# Binding the helical face of a polyketide cyclase: a minibinder, change by change

The patch of target covered here is mostly helix. Threonines and leucines give it a greasy center, histidines and a glutamate add polar and charged spots, and a loop with exposed backbone, flanked by strand residues, forms one edge. The target is a polyketide cyclase from Nitrosopumilaceae (possibly one domain of it), and the binder is an 80-residue minibinder.

Target sequence: MLDKMSKDEYSDMDDISHEDELTKFQTAELLSQHHLKTFDELDFDVFTNQKWDRLHESHSKDITVHWPDGRTTIGIEPHIEDLKAMFVWAPDTRIEQHPIKIASGQWTSVIGIMEGTFTEPMPLPDGTSIPPTGKSFKLTMATVGYWENGVMTEEYLFWDNLEFMKQIGLV

Starting binder: READVDDLHIHVERLPDGRVLLVLVAGNGAAALAEMPIDDDDDDDFDLDALSEVFRELFGSDDEDERDRFLRKVRRAARR

The two are predicted to dock like this:
């Protein structure tokens, strides 16, 4: 009785279990690909065209952002202010390429290329500014995102800041 | 193998801005994702053209009764 009942119930449970796991896998894969699509729209249009009223499409209200210098910000509004600051001294800043895109589960990892030109004064915290150098930059960035309910709740930004400063003529 | 509207798995992800992501997986493994507004109680009028196209892609059918059943299942799942 145990072997027969176990065999029949085991076969039914195994078939149901495999179908449930396949459905869960397909669902997770479609969602993760949608995260990558959302991140493309973020960089190629929302950021590049300075559509700050659309940042909520990719970022939660309380998003945590980790910067390459070790700084952490909490909230979408402080993050918008950090992004705006880039365009003050490099108004032509843009991201138009994501040559590497990886998504798995609630995570994304994207290599992006940020370009621009240092053509306007760069404000400093002491109220002074650095005169523009006229130099262009092409910076390779890595962005790791954690997604919940279709938006990032945590974002990790990486780039070589020394290389960036060299490109724009500050070192 | 033909997909069956009664063997349709629907996953709903509610976005903070009131949009809804629908992930639709048919029994034959065909799958699609649709992005829908959901905040209007009186709106029976999701992007029905987009959902009808998803129906055609998943089920390979122009059957209006099956499509209407599909649309009802999606609306019900999205309102939960």
């Amino acid at each position: 009785m145990l072997d027969k009942m176990s065999k029949d119930e085991y076969s039914d449970m195994d078939d149901i279990s495999h179908e449930d796991e396949l459905t869960k896998f397909q669902t997770a894969e479609l969602l993760s690909q949608h995260h990558l699509k959302t991140f493309d729209e973020l960089d190629f249009d929302v950021f590049t065209n300075q559509k700050w009223d659309r940042l909520h499409e990719s970022h939660s209200k309380d998003i945590t952002v980790h910067w390459p210098d070790g700084r952490t910000t909490i909230g979408i509004e402080p993050h918008i202010e950090d992004l705006k600051a880039m365009f003050v001294w490099a108004p032509d800043t843009r991201i138009e390429q994501h040559p590497i895109k990886i998504a798995s589960g609630q995570w994304t990892s994207v290599i992006g290329i940020m370009e621009g030109t240092f053509t306007e004064p760069m404000p400093l915290p002491d109220g002074t500014s650095i005169p523009p150098t006229g130099k262009s930059f092409k910076l390779t960035m890595a962005t790791v995102g954690y997604w919940e309910n279709g938006v990032m709740t945590e974002e990790y930004l990486f780039w070589d800041n020394l290389e960036f400063m060299k490109q724009i003529g500050l070192v | 193998r033909e997909a069956d509207v009664d063997d349709l798995h629907i996953h709903v992800e509610r976005l903070p801005d009131g949009r809804v992501l629908l992930v639709l997986v048919a029994g034959n493994g065909a799958a699609a994702l649709a992005e829908m507004p959901i905040d209007d109680d009186d709106d029976d009028d999701f992007d029905l053209d987009a959902l009808s196209e998803v129906f055609r892609e998943l089920f390979g059918s122009d059957d209006e009764d099956e499509r209407d059943r599909f649309l009802r299942k999606v609306r019900r799942a999205a309102r939960r």

Every structure and every verdict below was computed; nothing was tested at the bench.

The starting design laid three strands on this patch. On strand 1, binder H9 and H11 packed on target T23 and T27, E13 hydrogen-bonded to the backbone of N149, L15 sat on G150, and P16 touched V151. D17, in the following loop, packed on H56. On strand 2, L21 covered H34, V23 covered T27, L30 and L31, and V25 covered T23 and Q26. On strand 3, the backbone of G29 hydrogen-bonded to Q26, and L33 packed on L30, L31 and H34. Each mutant is compared with the working design, which took up a change only when the prediction improved.

## Strands 1 and 2 over the helices

H11I/E13L replaced two polar side chains in the middle of strand 1 with greasy ones. Predicted affinity was far lower, and the working design stayed as it was. H11 had packed on T27 and E13 had bonded to the N149 backbone; the mutant gave no reliable docked position in which to look for replacements. Leucine cannot make E13's hydrogen bond, which may have contributed, but the two changes were not separated.

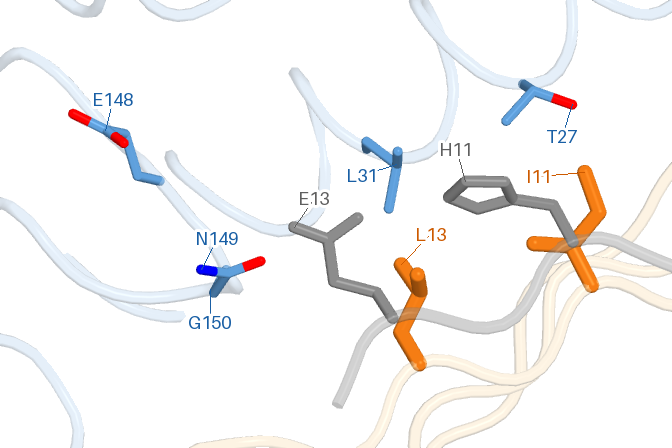
Close-up of H11I/E13L, with the old side chains in gray, the new ones in orange, and target residues T27, L31, E148, N149 and G150 in blue. Dashes in these pictures mark polar contacts in a single prediction; the text follows the consensus of the predictions, so the two can differ.

H11Q/L21T changed strand 1 again, along with its neighbor, strand 2. This was a much poorer predicted binder and was dropped. The contacts at stake were H11 on T27 and L21 on H34, and neither could be traced in the mutant because its placement was uncertain. Threonine is smaller and more polar than leucine, so lost greasy cover is a plausible factor, though glutamine may share the blame.

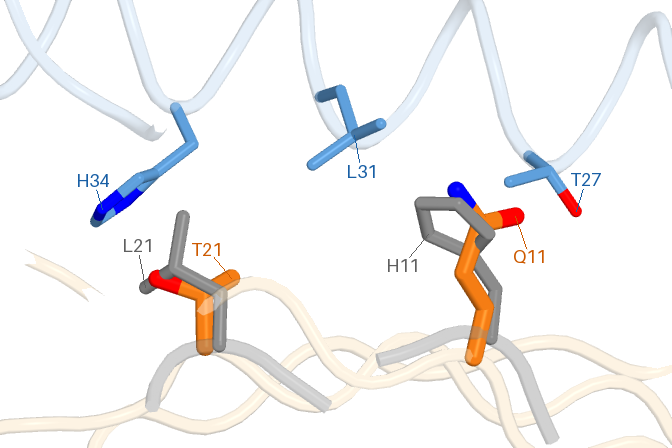
Close-up of H11Q/L21T, with target residues T27, L31 and H34.

R14K/L21Y kept the positive charge at position 14 and put an aromatic ring at position 21. Predicted affinity fell a long way, so neither change was kept. R14 had only grazed N149, while L21 had packed firmly on H34. With no dependable pose for the mutant, the contacts do not say which change did the harm; tyrosine's larger size is one possible cause.

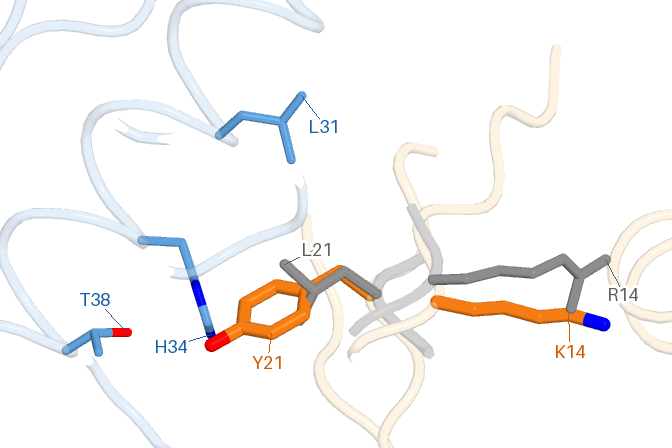
Close-up of L21Y/R14K, the variant laid onto the earlier design's pose, with target residues L31, H34 and T38.

L21A changed strand 2 alone, trimming the leucine to a methyl group. The result was a plain predicted loss, and L21 stayed. The leucine's packing on H34 had no trustworthy counterpart in the mutant model. Alanine offers much less greasy surface, which probably explains at least part of the drop.

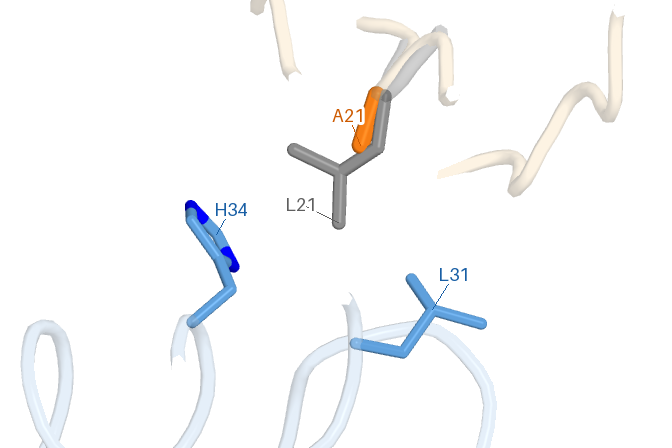
Close-up of L21A, with target residues L31 and H34.

## Strand 3 and the end of strand 1

A31S added a hydroxyl to a small strand 3 residue. Predicted affinity was about the same, and the working design kept its alanine. A31 had lightly touched Q26 and L30; S31 lightly touched only L30. With so little contact at stake, a small change in polarity probably had little to act on.

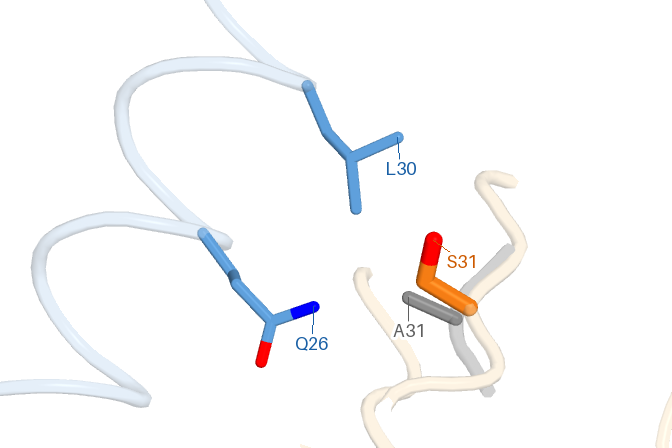
Close-up of A31S, with target residues Q26 and L30.

L15I exchanged one greasy side chain for another of equal size near the end of strand 1. It was a far better predicted binder, and I15 joined the working design. Both residues packed on G150, so the listed contacts do not account for so large a gain. Isoleucine, branched next to the backbone, generally suits strands better than leucine, which may have helped. The new model also brought the binder's D17 close to the target's E57, two negative charges side by side.

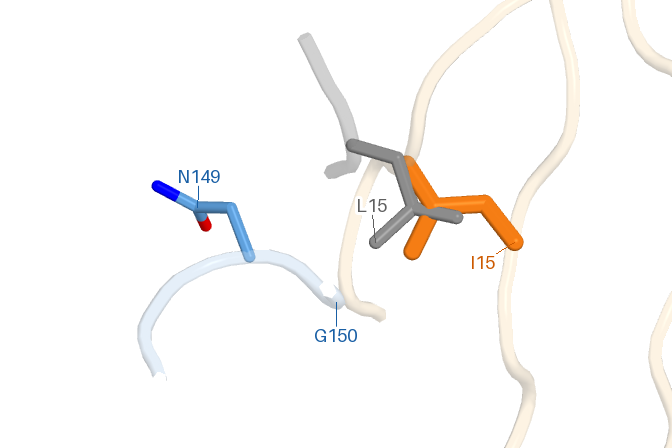
Close-up of L15I, with target residues N149 and G150.

## The H9 and H11 end of strand 1

H9R/D17E placed a long positive side chain at the start of strand 1 and lengthened the acid in the loop. Predicted affinity was lower, and both changes were dropped. R9 kept the packing on T23 and added a salt bridge to the target's D20. E17 kept D17's packing and hydrogen bond to H56, and the close approach to E57 was no longer seen. On paper these contacts look better, so they do not explain the loss.

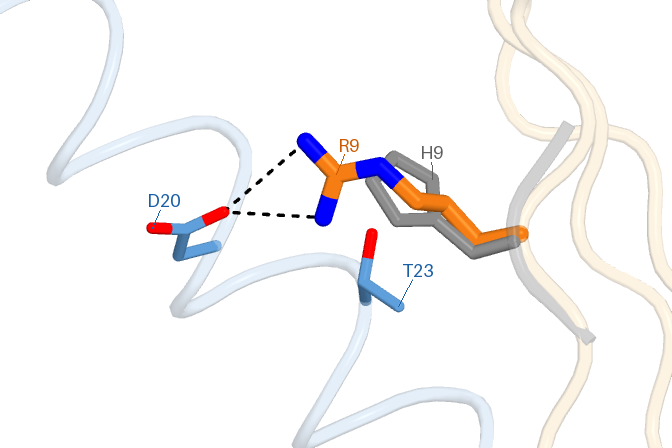
Close-up of H9R, with target residues D20 and T23.

H9R was then made alone. It too was a poorer predicted binder, and H9 stayed. The salt bridge to D20 and the packing on T23 were both present again. Elsewhere, E13 lost its bond to the N149 backbone and packed on L31 instead, while R19 gained a hydrogen bond to the backbone of E57. The E13 loss could matter here, but it was not seen in the paired mutant, so the reason stays open. The new salt bridge, at any rate, did not bring a predicted gain.

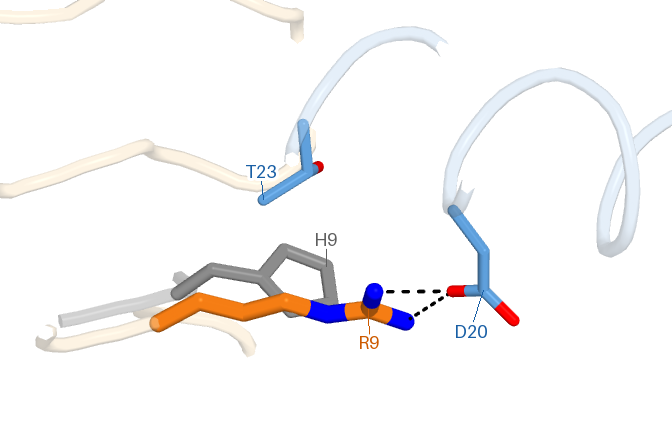
Close-up of H9R on its own, with target residues D20 and T23.

H11Y put a large aromatic ring where a histidine had faced the helices. Predicted affinity fell sharply, and H11 was retained. Y11 still packed on T27 and reached L31 as well, yet P16 lost its contact with V151. The bulkier ring may have shifted the strand enough to cost more than it added.

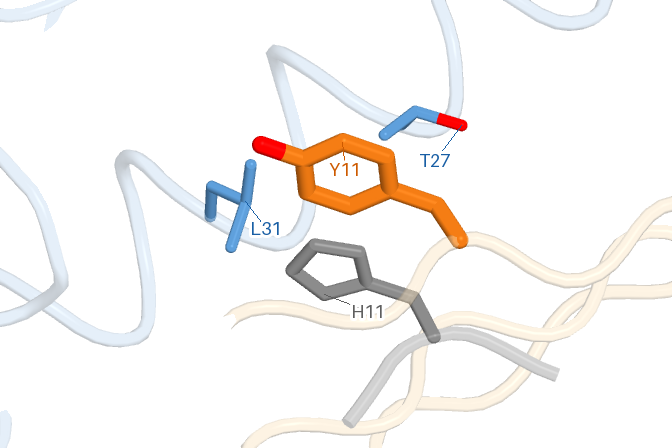
Close-up of H11Y, with target residues T27 and L31.

## The greasy center and the ends of the strands

R14T/L33V shortened one side chain on strand 1 and another on strand 3. This mutant was a far poorer predicted binder, and the working design did not change. T14 grazed N149 much as R14 had. V33 held L30 and H34 but lost L31, and E13 lost its bond to the N149 backbone. L21 and E13 picked up packing on L31, and A31 on L30, without rescuing the prediction. Valine's smaller size fits the lost L31 contact, but the two changes were made together.

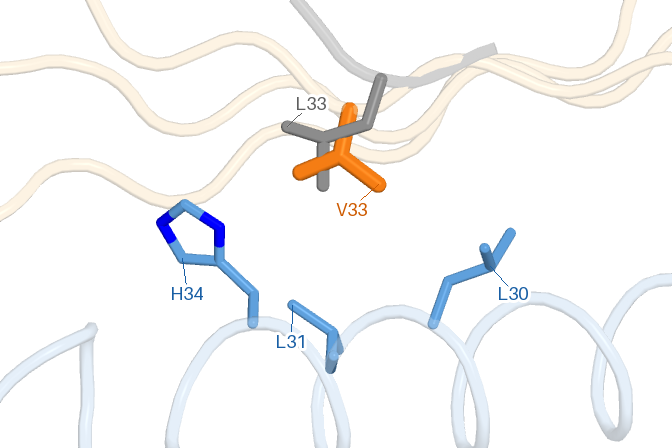
Close-up of L33V, with target residues L30, L31 and H34.

I15A/E35N cut back the isoleucine on strand 1 and swapped an acid for a neutral amide on strand 3. Predicted affinity dropped plainly, and both original residues stayed. I15's packing on G150 shrank to a faint touch on N149, while E35's hydrogen bond to H34 gave way to packing by N35. R19 gained contacts with E57, which did not make up the difference. Alanine's small size is a likely contributor, with N35's share unknown.

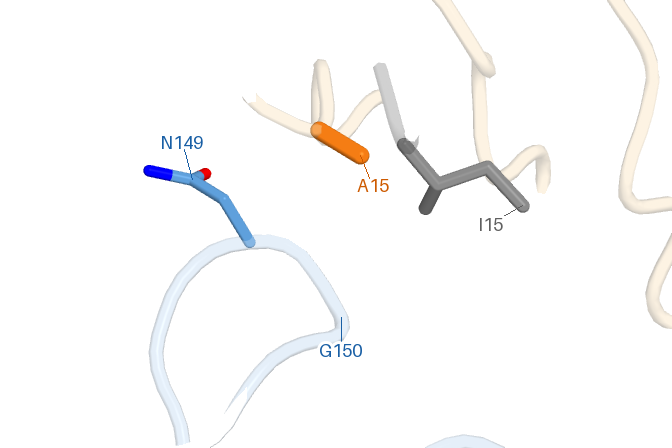
Close-up of I15A, with target residues N149 and G150.

## The loop edge: E13 and position 17

E13L tested the greasy replacement by itself. The predicted loss was large, and E13 stayed. In the working design, E13 packed on N149 and hydrogen-bonded to the backbone of both N149 and G150; the mutant had no pose firm enough to compare. Leucine's side chain cannot form those bonds, the likeliest reason for the fall.

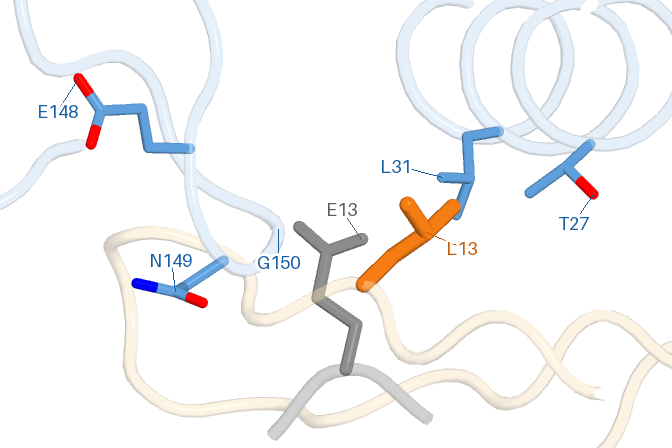
Close-up of E13L, the variant laid onto the earlier design's pose, with target residues T27, L31, E148, N149 and G150.

D17N/L24F neutralized the loop acid and put an aromatic ring on strand 2. It was a better predicted binder, and both changes entered the working design. D17 had packed on and hydrogen-bonded to H56 while crowding E57 with like charge. N17 kept the H56 contacts and hydrogen-bonded to E57 too, and P16 now packed on E57. Removing the charge clash is a reasonable explanation, but F24, like L24, had no steady target contact, and its share of the gain is unknown.

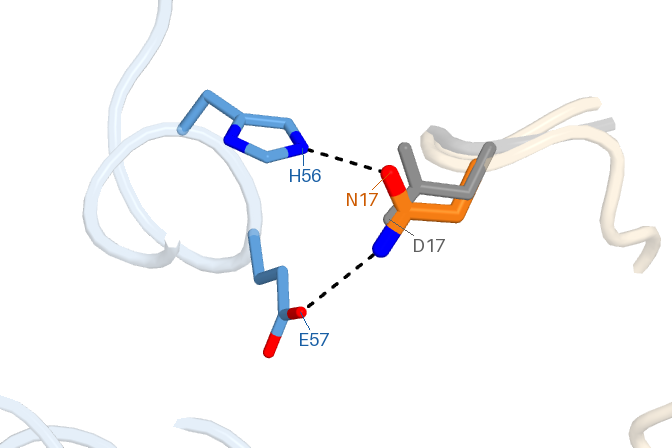
Close-up of D17N, with target residues H56 and E57.

E13K/A31I reversed the charge at position 13 and enlarged the small residue on strand 3. Predicted affinity was far lower, and neither change was kept. E13's bonds to the N149 and G150 backbone were at risk, along with A31's light touches on Q26 and L30, but the mutant's docking was too uncertain to follow them. Losing the acid may have hurt, though A31I could have contributed.

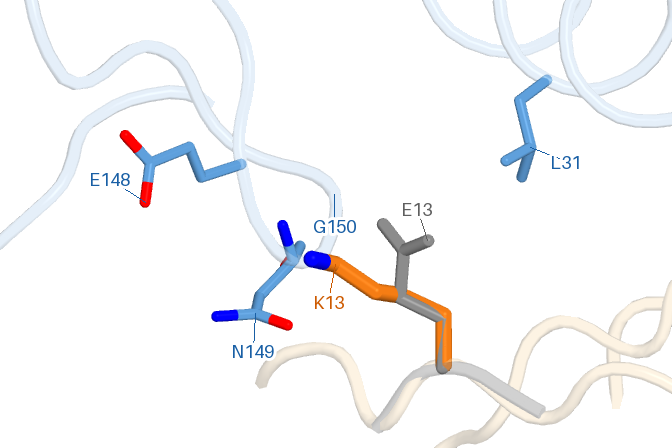
Close-up of E13K, the variant laid onto the earlier design's pose, with target residues L31, E148, N149 and G150.

A32I enlarged the neighboring strand 3 alanine. The prediction hardly moved, and A32 stayed. Both side chains only brushed L30, so the added greasy bulk seems to have found little extra target surface.

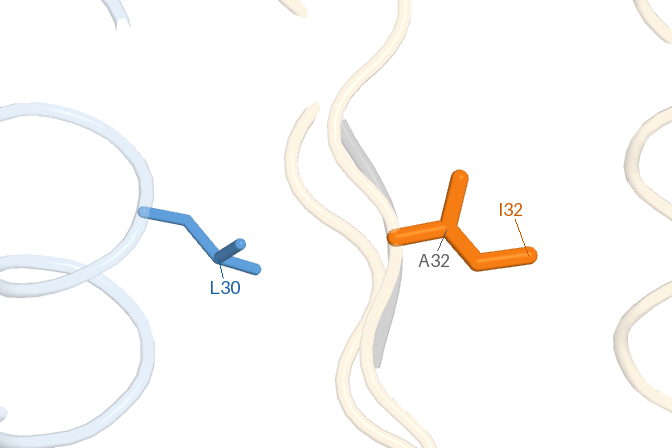
Close-up of A32I, with target residue L30.

N17F put a greasy ring at the loop position. Predicted affinity fell steeply, and N17 was kept. F17 still packed on H56, but the hydrogen bonds to H56 and E57 were gone, as was P16's packing on both residues. Phenylalanine's side chain cannot hydrogen-bond as asparagine's can, which probably accounts for part of the loss.

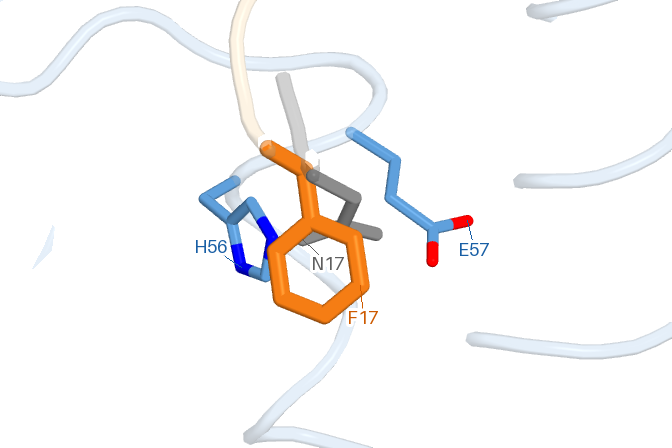
Close-up of N17F, with target residues H56 and E57.

E13R gave position 13 a long, positively charged side chain. It was a much poorer predicted binder, and E13 remained. The glutamate's bonds to the N149 and G150 backbone again had no reliable equivalent. Arginine can hydrogen-bond, so that ability alone was apparently not enough; the negative charge may matter as well.

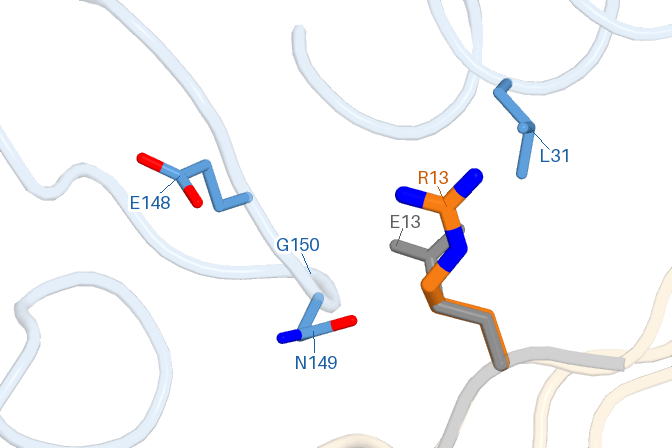
Close-up of E13R, with target residues L31, E148, N149 and G150.

The best design overall was therefore the start plus L15I/D17N/L24F, with a far higher predicted affinity than the starting design.

Final binder: READVDDLHIHVERIPNGRVLLVFVAGNGAAALAEMPIDDDDDDDFDLDALSEVFRELFGSDDEDERDRFLRKVRRAARR

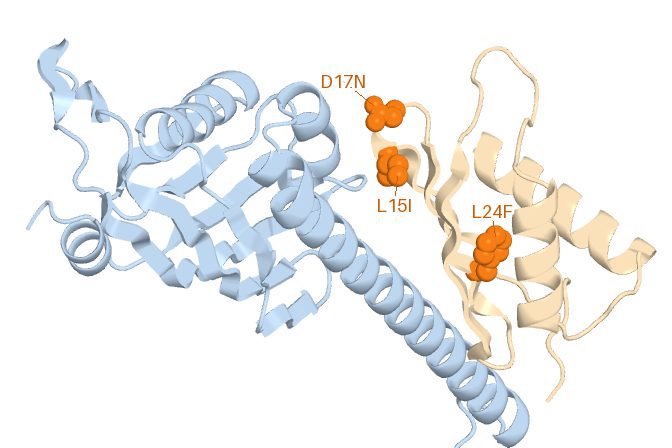
The whole final complex, with the target in pale blue, the binder in pale orange, and the side chains that differ from the start as orange spheres.

## What this target wants from a binder

The predictions favor an acid at position 13, where glutamate reaches the backbone of N149 and G150; leucine and arginine each did badly there alone, as did lysine alongside another change. At position 15 they favor isoleucine against G150 over leucine, and probably over alanine. Position 17, beside H56 and E57, appears to suit a neutral side chain that can hydrogen-bond: asparagine came with a gain, though shared with L24F, and phenylalanine with a large loss.

Over the helices, leucine at 21 is favored over alanine for covering H34, and leucine at 33 looks worth keeping over L30, L31 and H34, though it was tested only in a pair. Histidine is favored at 9 over arginine, despite the salt bridge to D20, and at 11 over tyrosine. Positions 31 and 32 barely meet the target, and single changes there made little difference.

The things to avoid are a greasy or positive side chain at 13, an acid crowding E57, and the assumption that an added contact must improve the prediction.